# Shaping a minibinder against a FAS1 domain

The target is a FAS1 domain-containing protein from Halieaceae, possibly one domain of a longer chain: MTLAASAAMAMSLSTGANADSFGDCASANKVTFDGTIVDAAIATPELSTLVDLVVAAGLADTLATTEGITVFAPTNDAFGALPAPLVDAVVADTDLLTAVLTYHVTEGAPDPRRAFNNIAQRKATLQGQSVYFGRADAKPRVNMAEVSCTAVKTDNGTVWIIDSVLLPAL

The starting design is a helical minibinder of 69 residues: QTPKERMIELLFKLLARAGTSDEDFEYISNMFEESQALAKEDPEETAEVAPFFEKQFKNFEFMFFFRRQ

Modelled complex:
Amino acid sequence: MTLAASAAMAMSLSTGANADSFGDCASANKVTFDGTIVDAAIATPELSTLVDLVVAAGLADTLATTEGITVFAPTNDAFGALPAPLVDAVVADTDLLTAVLTYHVTEGAPDPRRAFNNIAQRKATLQGQSVYFGRADAKPRVNMAEVSCTAVKTDNGTVWIIDSVLLPAL
Amino acid sequence: QTPKERMIELLFKLLARAGTSDEDFEYISNMFEESQALAKEDPEETAEVAPFFEKQFKNFEFMFFFRRQ
Repeated sequence: MTLAASAAMAMSLSTGANADSFGDCASANKVTFDGTIVDAAIATPELSTLVDLVVAAGLADTLATTEGITVFAPTNDAFGALPAPLVDAVVADTDLLTAVLTYHVTEGAPDPRRAFNNIAQRKATLQGQSVYFGRADAKPRVNMAEVSCTAVKTDNGTVWIIDSVLLPAL
Repeated sequence: QTPKERMIELLFKLLARAGTSDEDFEYISNMFEESQALAKEDPEETAEVAPFFEKQFKNFEFMFFFRRQ
């Protein structure tokens, strides 16, 4: 008997009662990318602003080589929702840019889809301040940013796509 | 100062707070109320900032209640 049979049985048991859109979202399989987190972001057109900022901050090598990390990657639309004065302030100050970008990075492989409501489930970021996992409107959240139903597994870590930029206390 | 400029000023003040005390929650809540009033006063001028301000306030509420646990 193989481990594959055990995994298939567990996945079958997790499929939908009436918990429904959150349960369906939480059951989605992760996608594997052959390359680093940075390679995956470069291959994803919706993440081009994030890539540009990572390069500008000098963080590309760190995110490509650090093992066992998770990146919550805002889309270009998420960056577009930032007011221009805020963007200008952050990109003009490399320390602020680094703080914002590293607030999107955690150690390990936390899965926001496994958040339990009513109890704080938090993870310290590389920046130092924590993010909080939860549910709202039947969707997984990091802080209040909506998280994609699945993630990309890469050679050195995991990428989750999020719909808004995470901001620590600055 | 325009309503948009005032709302951006309030946003930066909100973002400077860690949000762990009842005093911080009161401060940030008052700033959100002012931002709502500015959005009612001039919806077109504040349209770029007002939805983002509201999302940041909801994010603060989420984190505030869980930080107190």

The site has two neighboring regions. One is a hydrophobic patch formed by target L82, P83, P85, L86, A89 and L167. The binder covers it with I8, F12 and L15 from helix 1, and V49 and F52 from helix 3. The other runs from target N143 and M144 across Y132 to the loop around I119, and meets binder N59, F62, M63 and F66, farther along helix 3.

All complexes here are modeled, and all binding outcomes are predictions drawn from them, not measurements. Each trial alters the best design so far and is compared with it. Substitutions are always in the binder.

## The C-terminal half of helix 3

Trial 1 combines F66->P and R67->T, and the predicted effect is negative. Binder F66 originally rests against target N118, I119, A120 and Y132, while R67 has no consistent partner. The variant cannot be placed reliably on the target. Proline removes an aromatic surface and tends to disrupt helices, a plausible cause, although the two substitutions are not separated.

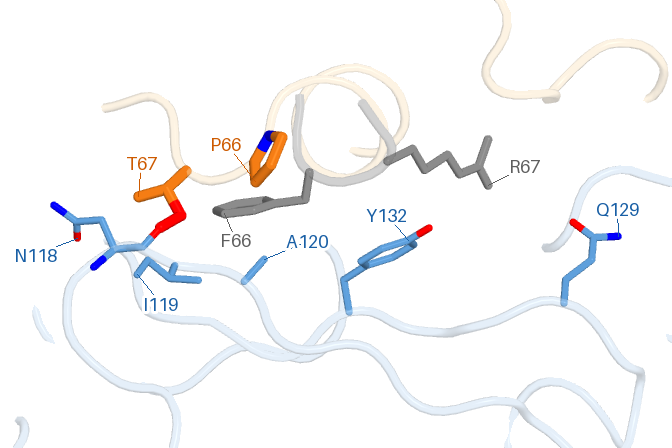
F66->P and R67->T near target I119 and Y132, with old side chains in gray, new ones in orange and target residues in blue. The close-ups each come from a single predicted structure, whose polar contacts are dashed; the text counts only contacts that most of the models share.

Trial 2 makes F60->R, and predicted affinity increases. The phenylalanine has no lasting contact with the target, whereas arginine donates a hydrogen bond to the backbone of target L167. Binder V49 loses its packing against target P83, but exchanging an unengaged hydrophobic ring for a long polar side chain appears to outweigh that. R60 is carried forward.

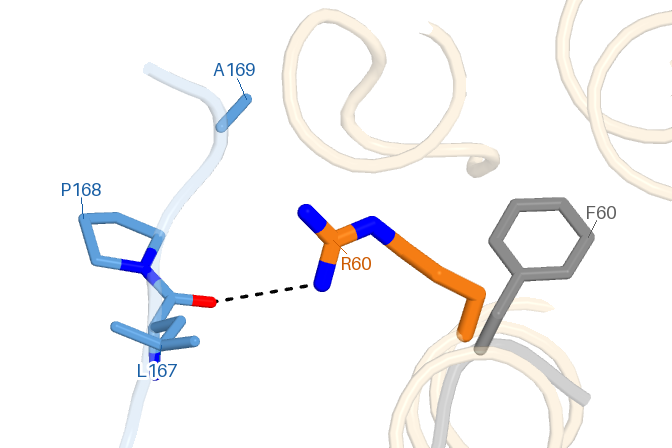
F60->R beside target L167, P168 and A169.

## The hydrophobic patch and the far edge of the site

In trial 3, F12->L in helix 1 is strongly disfavored by the calculation. The ring lies against L86 and A89 on a target helix, while leucine only grazes L86. Binder V49 regains its contact with target P83, without rescuing the variant. Hydrophobicity alone seems insufficient here, and the reach and broad face of the ring probably matter.

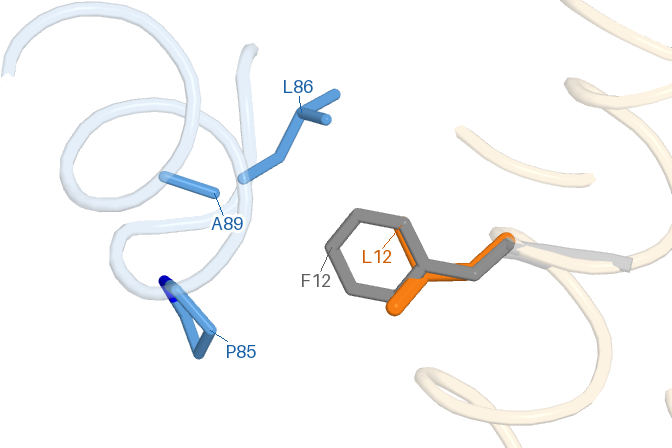
F12->L beside target P85, L86 and A89.

Trial 4 reverses a charge near the end of helix 3 with R67->D, which is computed to be favorable. Where arginine has no stable partner, aspartate forms a salt bridge with R122 on a target strand, and binder F66 now packs against R122 too. Pairing opposite charges apparently repays several losses: the hydrogen bonds from binder N59 and R60 to the target backbone, and the contact of binder F62 with target N143. D67 joins R60 in the best design so far.

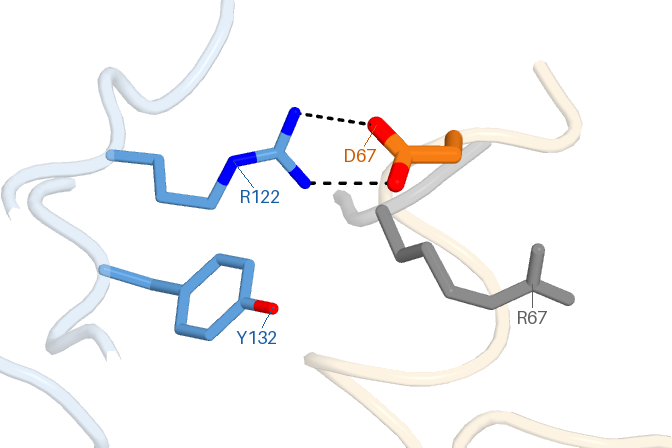
R67->D beside target R122 and Y132.

## Around the target's C-terminal segment

Trial 5 pairs L15->K with N59->L, and predicted affinity decreases sharply. Binder L15 sits against target L86 and L167, and its backbone forms a hydrogen bond with that of target L170. Lysine retains the L167 and L170 contacts and adds a hydrogen bond to the L167 backbone, but gives up L86. On helix 3, leucine at 59 keeps the contact with target N143 and loses M144. A charge in the hydrophobic patch may be costly, though either substitution could contribute.

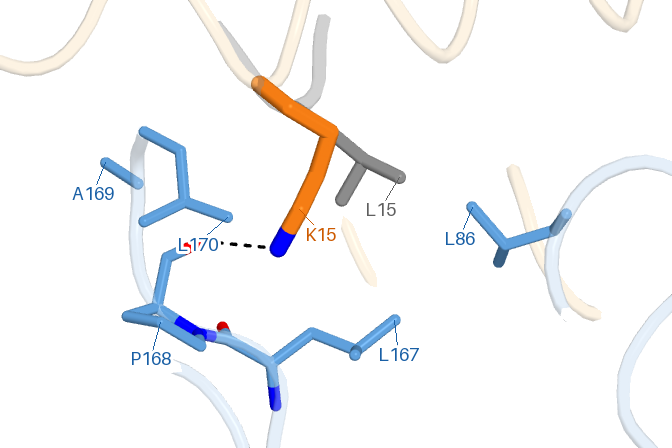
L15->K among target L86, L167 and L170.

With K55->I in trial 6, the design is much less likely to bind, by the model. This helix 3 lysine lies along target M144 and forms a hydrogen bond with target S164. The variant has no dependable placement, so its contacts are unknown. Isoleucine is shorter and its side chain cannot form hydrogen bonds, which suggests that the position benefits from a long hydrocarbon stem with a polar tip.

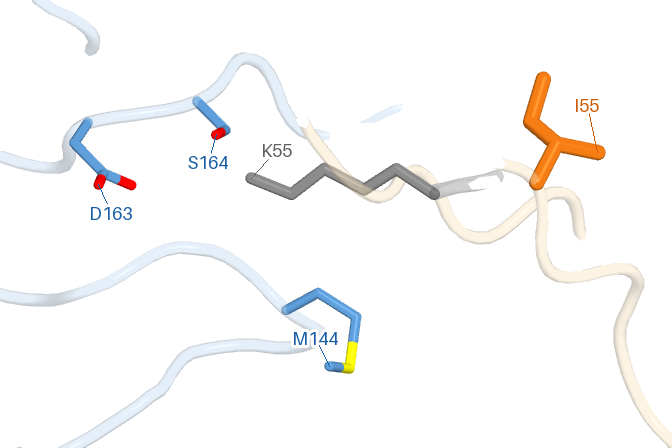
K55->I near target M144, D163 and S164.

Trial 7 introduces L11->R and L15->V in helix 1, with a strongly negative predicted effect. Beforehand, binder L11 only brushes target P83, while binder L15 is seated on target L86 and L167. Afterward, the arrangement of the complex is uncertain. Valine has less reach than leucine and suits helices less well, and arginine brings charge near a nonpolar surface. Either could be responsible.

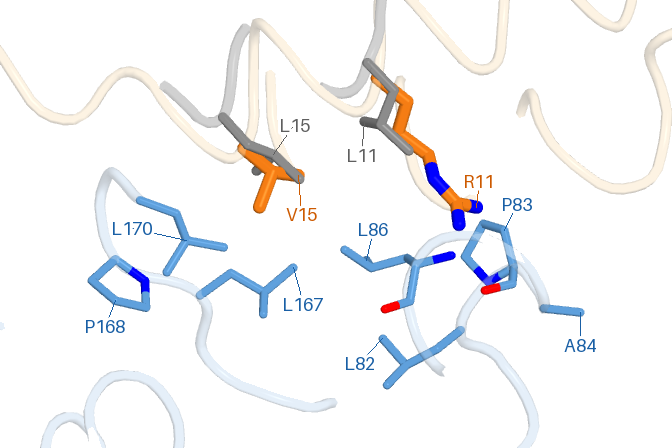
L11->R and L15->V, with the variant laid onto the earlier design's pose, near target P83, L86 and L167.

In trial 8, R17->T leaves predicted affinity about the same. From the loop after helix 1, both residues make only glancing contact with target A169, so there seems to be little to gain or lose. The best design so far keeps R17.

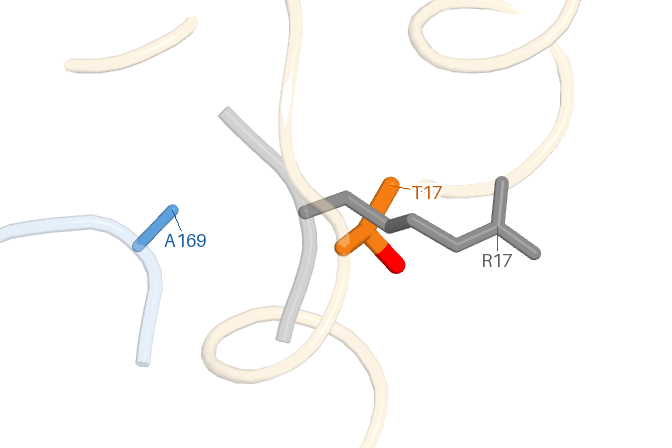
R17->T beside target A169.

## The hydrophobic patch and its rim

Trial 9 makes F12->I, which is computed to be highly unfavorable. Phenylalanine spans target P85, L86 and A89, but isoleucine maintains no contact with the target. As with leucine, a smaller aliphatic side chain appears unable to cover this surface.

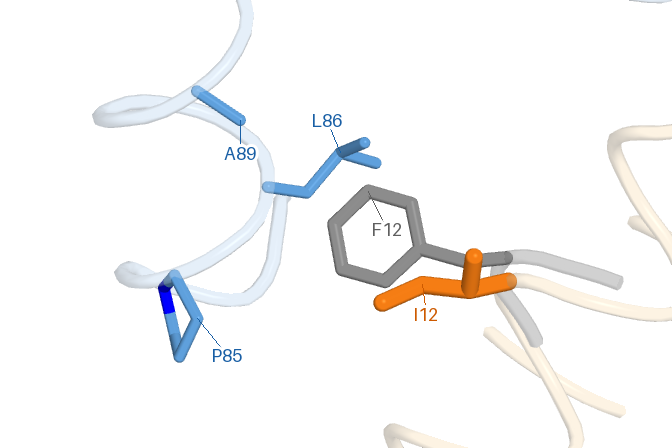
F12->I facing target P85, L86 and A89.

Trial 10 shortens an acidic side chain on helix 3 with E48->D, and the predicted effect is roughly neutral. Neither residue engages the target consistently, and the charge is preserved, which probably explains the tolerance. Binder E48 stays.

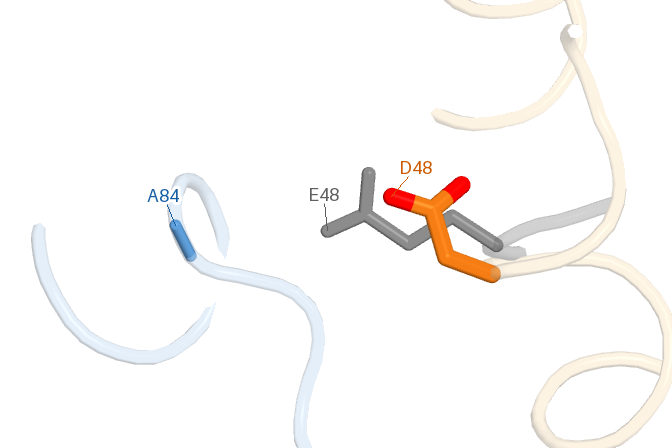
E48->D near target A84.

Trial 11 joins F12->R with R17->S, and the calculation strongly disfavors the pair. The ring's packing on target P85, L86 and A89 gives way to a faint touch of arginine on P85. Serine at 17 skims target A169, as its predecessor does. Given the earlier single substitutions at both positions, loss of the ring is the likelier cause.

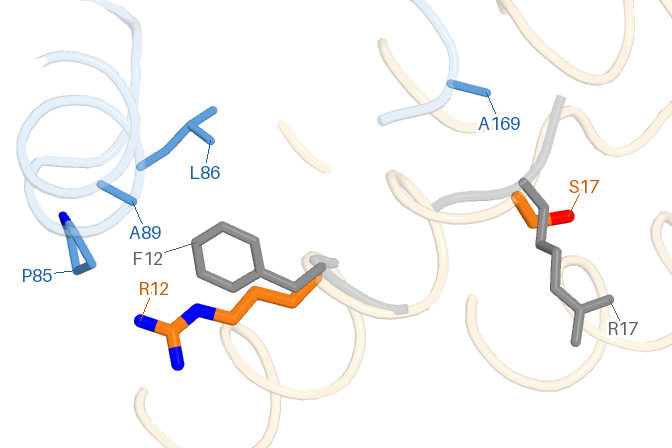
F12->R and R17->S with target P85, L86, A89 and A169.

In trial 12, L15->F makes the design less likely to bind, by the model. Phenylalanine preserves the packing on target L86 and L167 and the backbone hydrogen bond with target L170, so the contacts do not explain the result. The larger, more rigid ring may simply fit less comfortably.

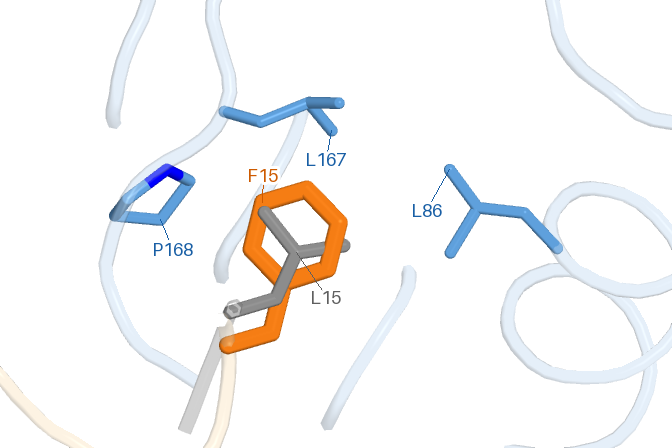
L15->F against target L86, L167 and P168.

## The middle of helix 3 and the binder loop

Trial 13 makes R60->L, and predicted affinity decreases. In the best design so far, binder R60 only skirts target L167, P168 and A169, and leucine has no persistent contact at all. Both leucine and phenylalanine thus fare worse than arginine. Such light contacts explain little, but a charged residue may suit this partly exposed position better than a hydrophobic one.

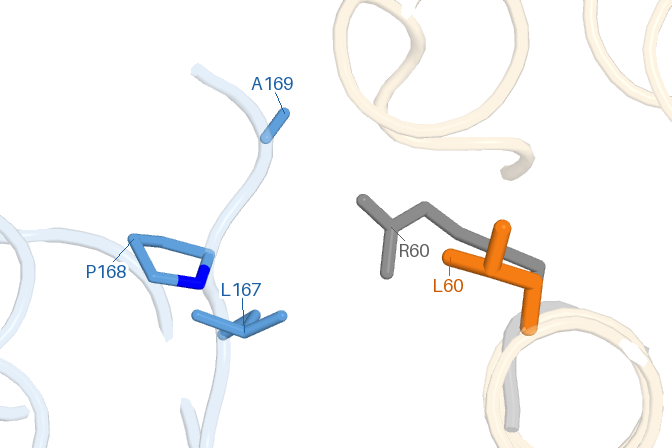
R60->L near target L167, P168 and A169.

Trial 14 combines A18->K and N59->V, and the predicted effect is positive. In the binder loop, alanine scarcely reaches target A169, whereas the longer lysine lies against both A169 and L170. Valine at 59 retains the contact with target N143 but leaves M144. Elsewhere, binder I8 gains packing on target P83, binder Q56 on target L167, and binder F62 on target M144. The binder may settle more closely as a whole, and neither substitution can be credited alone. Both are carried forward.

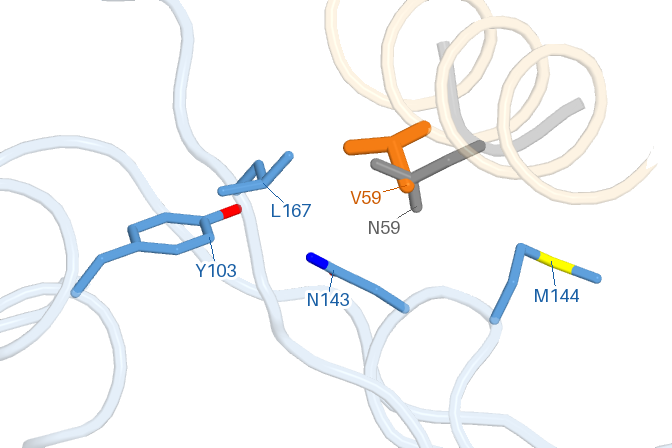
N59->V among target Y103, N143, M144 and L167.

In trial 15, V59->R is computed to be very unfavorable. Arginine still packs against target N143 and adds hydrogen bonds to target Y103 and the backbone of L167. However, binder I8 loses target P83, binder F62 loses target M144, and the backbone of binder F66 loses a hydrogen bond to target R122. A bulky, charged residue here may shift the whole binder, at a cost that new local bonds cannot repay.

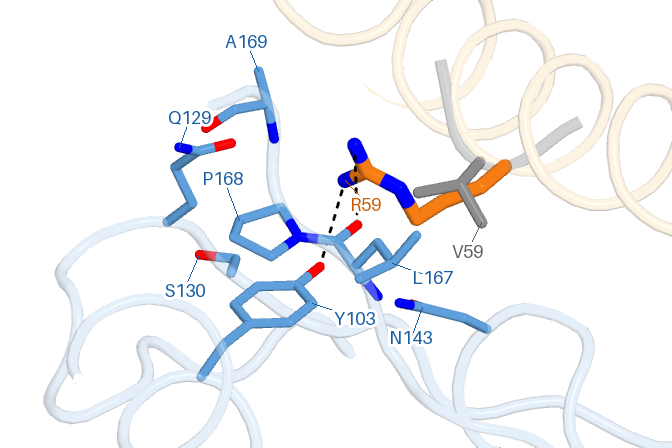
V59->R among target Y103, N143 and L167.

## Helix 1 and the tip of helix 3

Trial 16 repeats F12->L, now alongside binder K18 and V59, and it is disfavored by the calculation. Leucine packs against target L86 but misses P85 and A89, which the ring covers. Binder F66 also loses its packing on target R122. The penalty is milder than in trial 3, perhaps because leucine meets L86 more fully here.

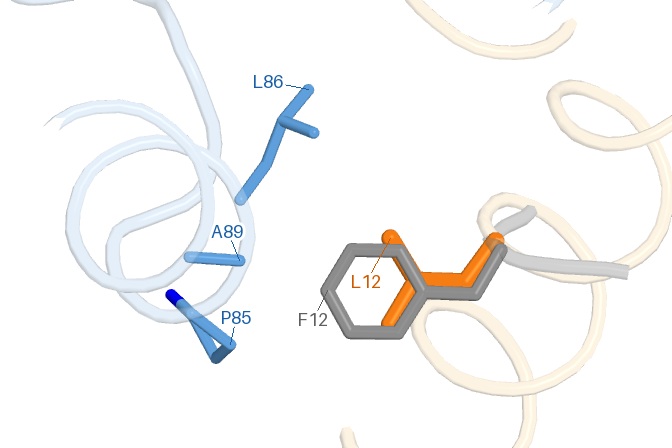
F12->L facing target P85, L86 and A89.

Trial 17 makes D67->Q, and predicted affinity decreases steeply. The salt bridge to target R122 disappears, leaving glutamine in marginal contact with R122 and Y132. Binder V59 gains target M144, but binder I8, F62 and F66 suffer the same losses as in trial 15. Since both arginine and neutral glutamine fall short of aspartate, negative charge is probably what matters here.

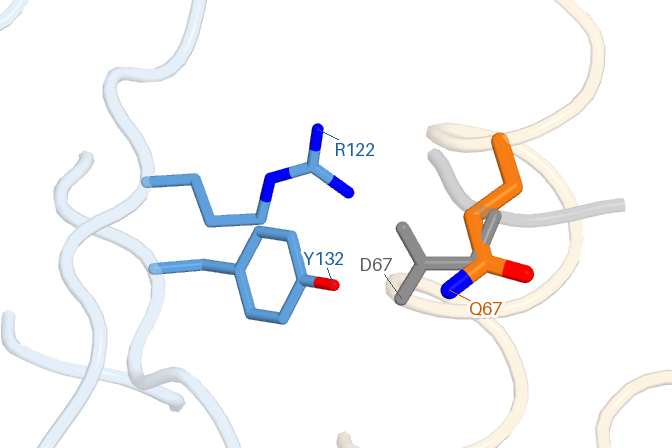
D67->Q near target R122 and Y132, with the old binder laid onto the new pose.

Trial 18 pairs I8->S with L15->Y, and by the model the variant is far less likely to bind. Binder I8 covers target P83 and P85, and binder L15 covers target L86 and L167, but no trustworthy complex emerges once they are replaced. Serine removes nonpolar surface, while tyrosine adds bulk and a hydroxyl where phenylalanine is already disfavored. Both may contribute.

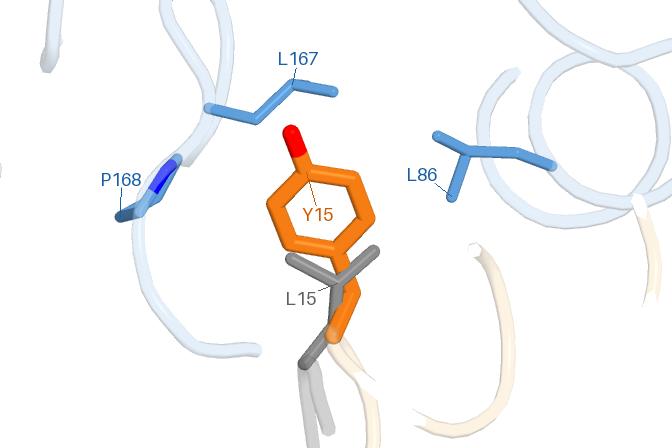
L15->Y against target L86, L167 and P168.

## The whole interface

The best design overall comes from trial 14 and carries A18->K, N59->V, F60->R and R67->D: QTPKERMIELLFKLLARKGTSDEDFEYISNMFEESQALAKEDPEETAEVAPFFEKQFKVREFMFFFDRQ

Its predicted binding is far better than that of the starting design, and its interface is modeled with confidence.

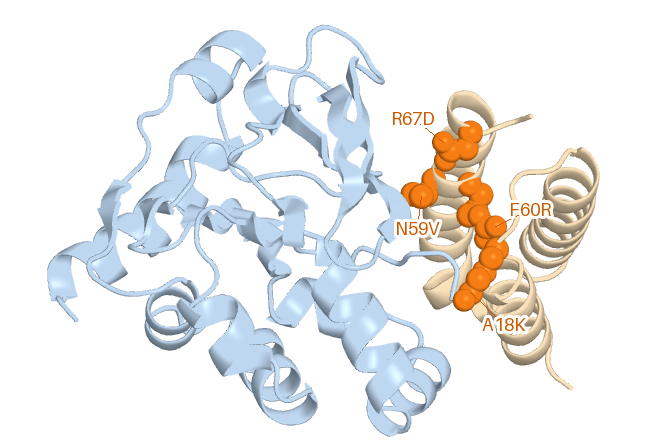
The final complex, with the target in pale blue, the binder in pale orange and side chains that differ from the start as orange spheres.

The predictions favor a binder that covers the target's hydrophobic patch with closely fitted nonpolar side chains. Phenylalanine is preferred at binder position 12 and leucine at 15, supported by I8, V49 and F52. Along helix 3, binder F62, M63 and F66 cover the surface around target Y132. The case for these supporting residues rests mainly on modeled contacts, since none is varied alone.

Around this core, the calculation favors aspartate at binder position 67, opposite target R122, along with lysine at 55, beside target M144, and arginine at 60. Binder K18, which reaches the target's C-terminus, and the compact V59 are favored as a pair. Binder positions 17 and 48 tolerate the single substitutions tried.

The predictions argue against replacing the ring at binder position 12, changing the size or polarity of L15, placing aliphatic residues at 55 or 60, or removing the negative charge at 67. Proline at 66 is also suspect. Arginine at 59 is strongly disfavored despite its added hydrogen bonds, so a new contact is best judged together with what it displaces elsewhere.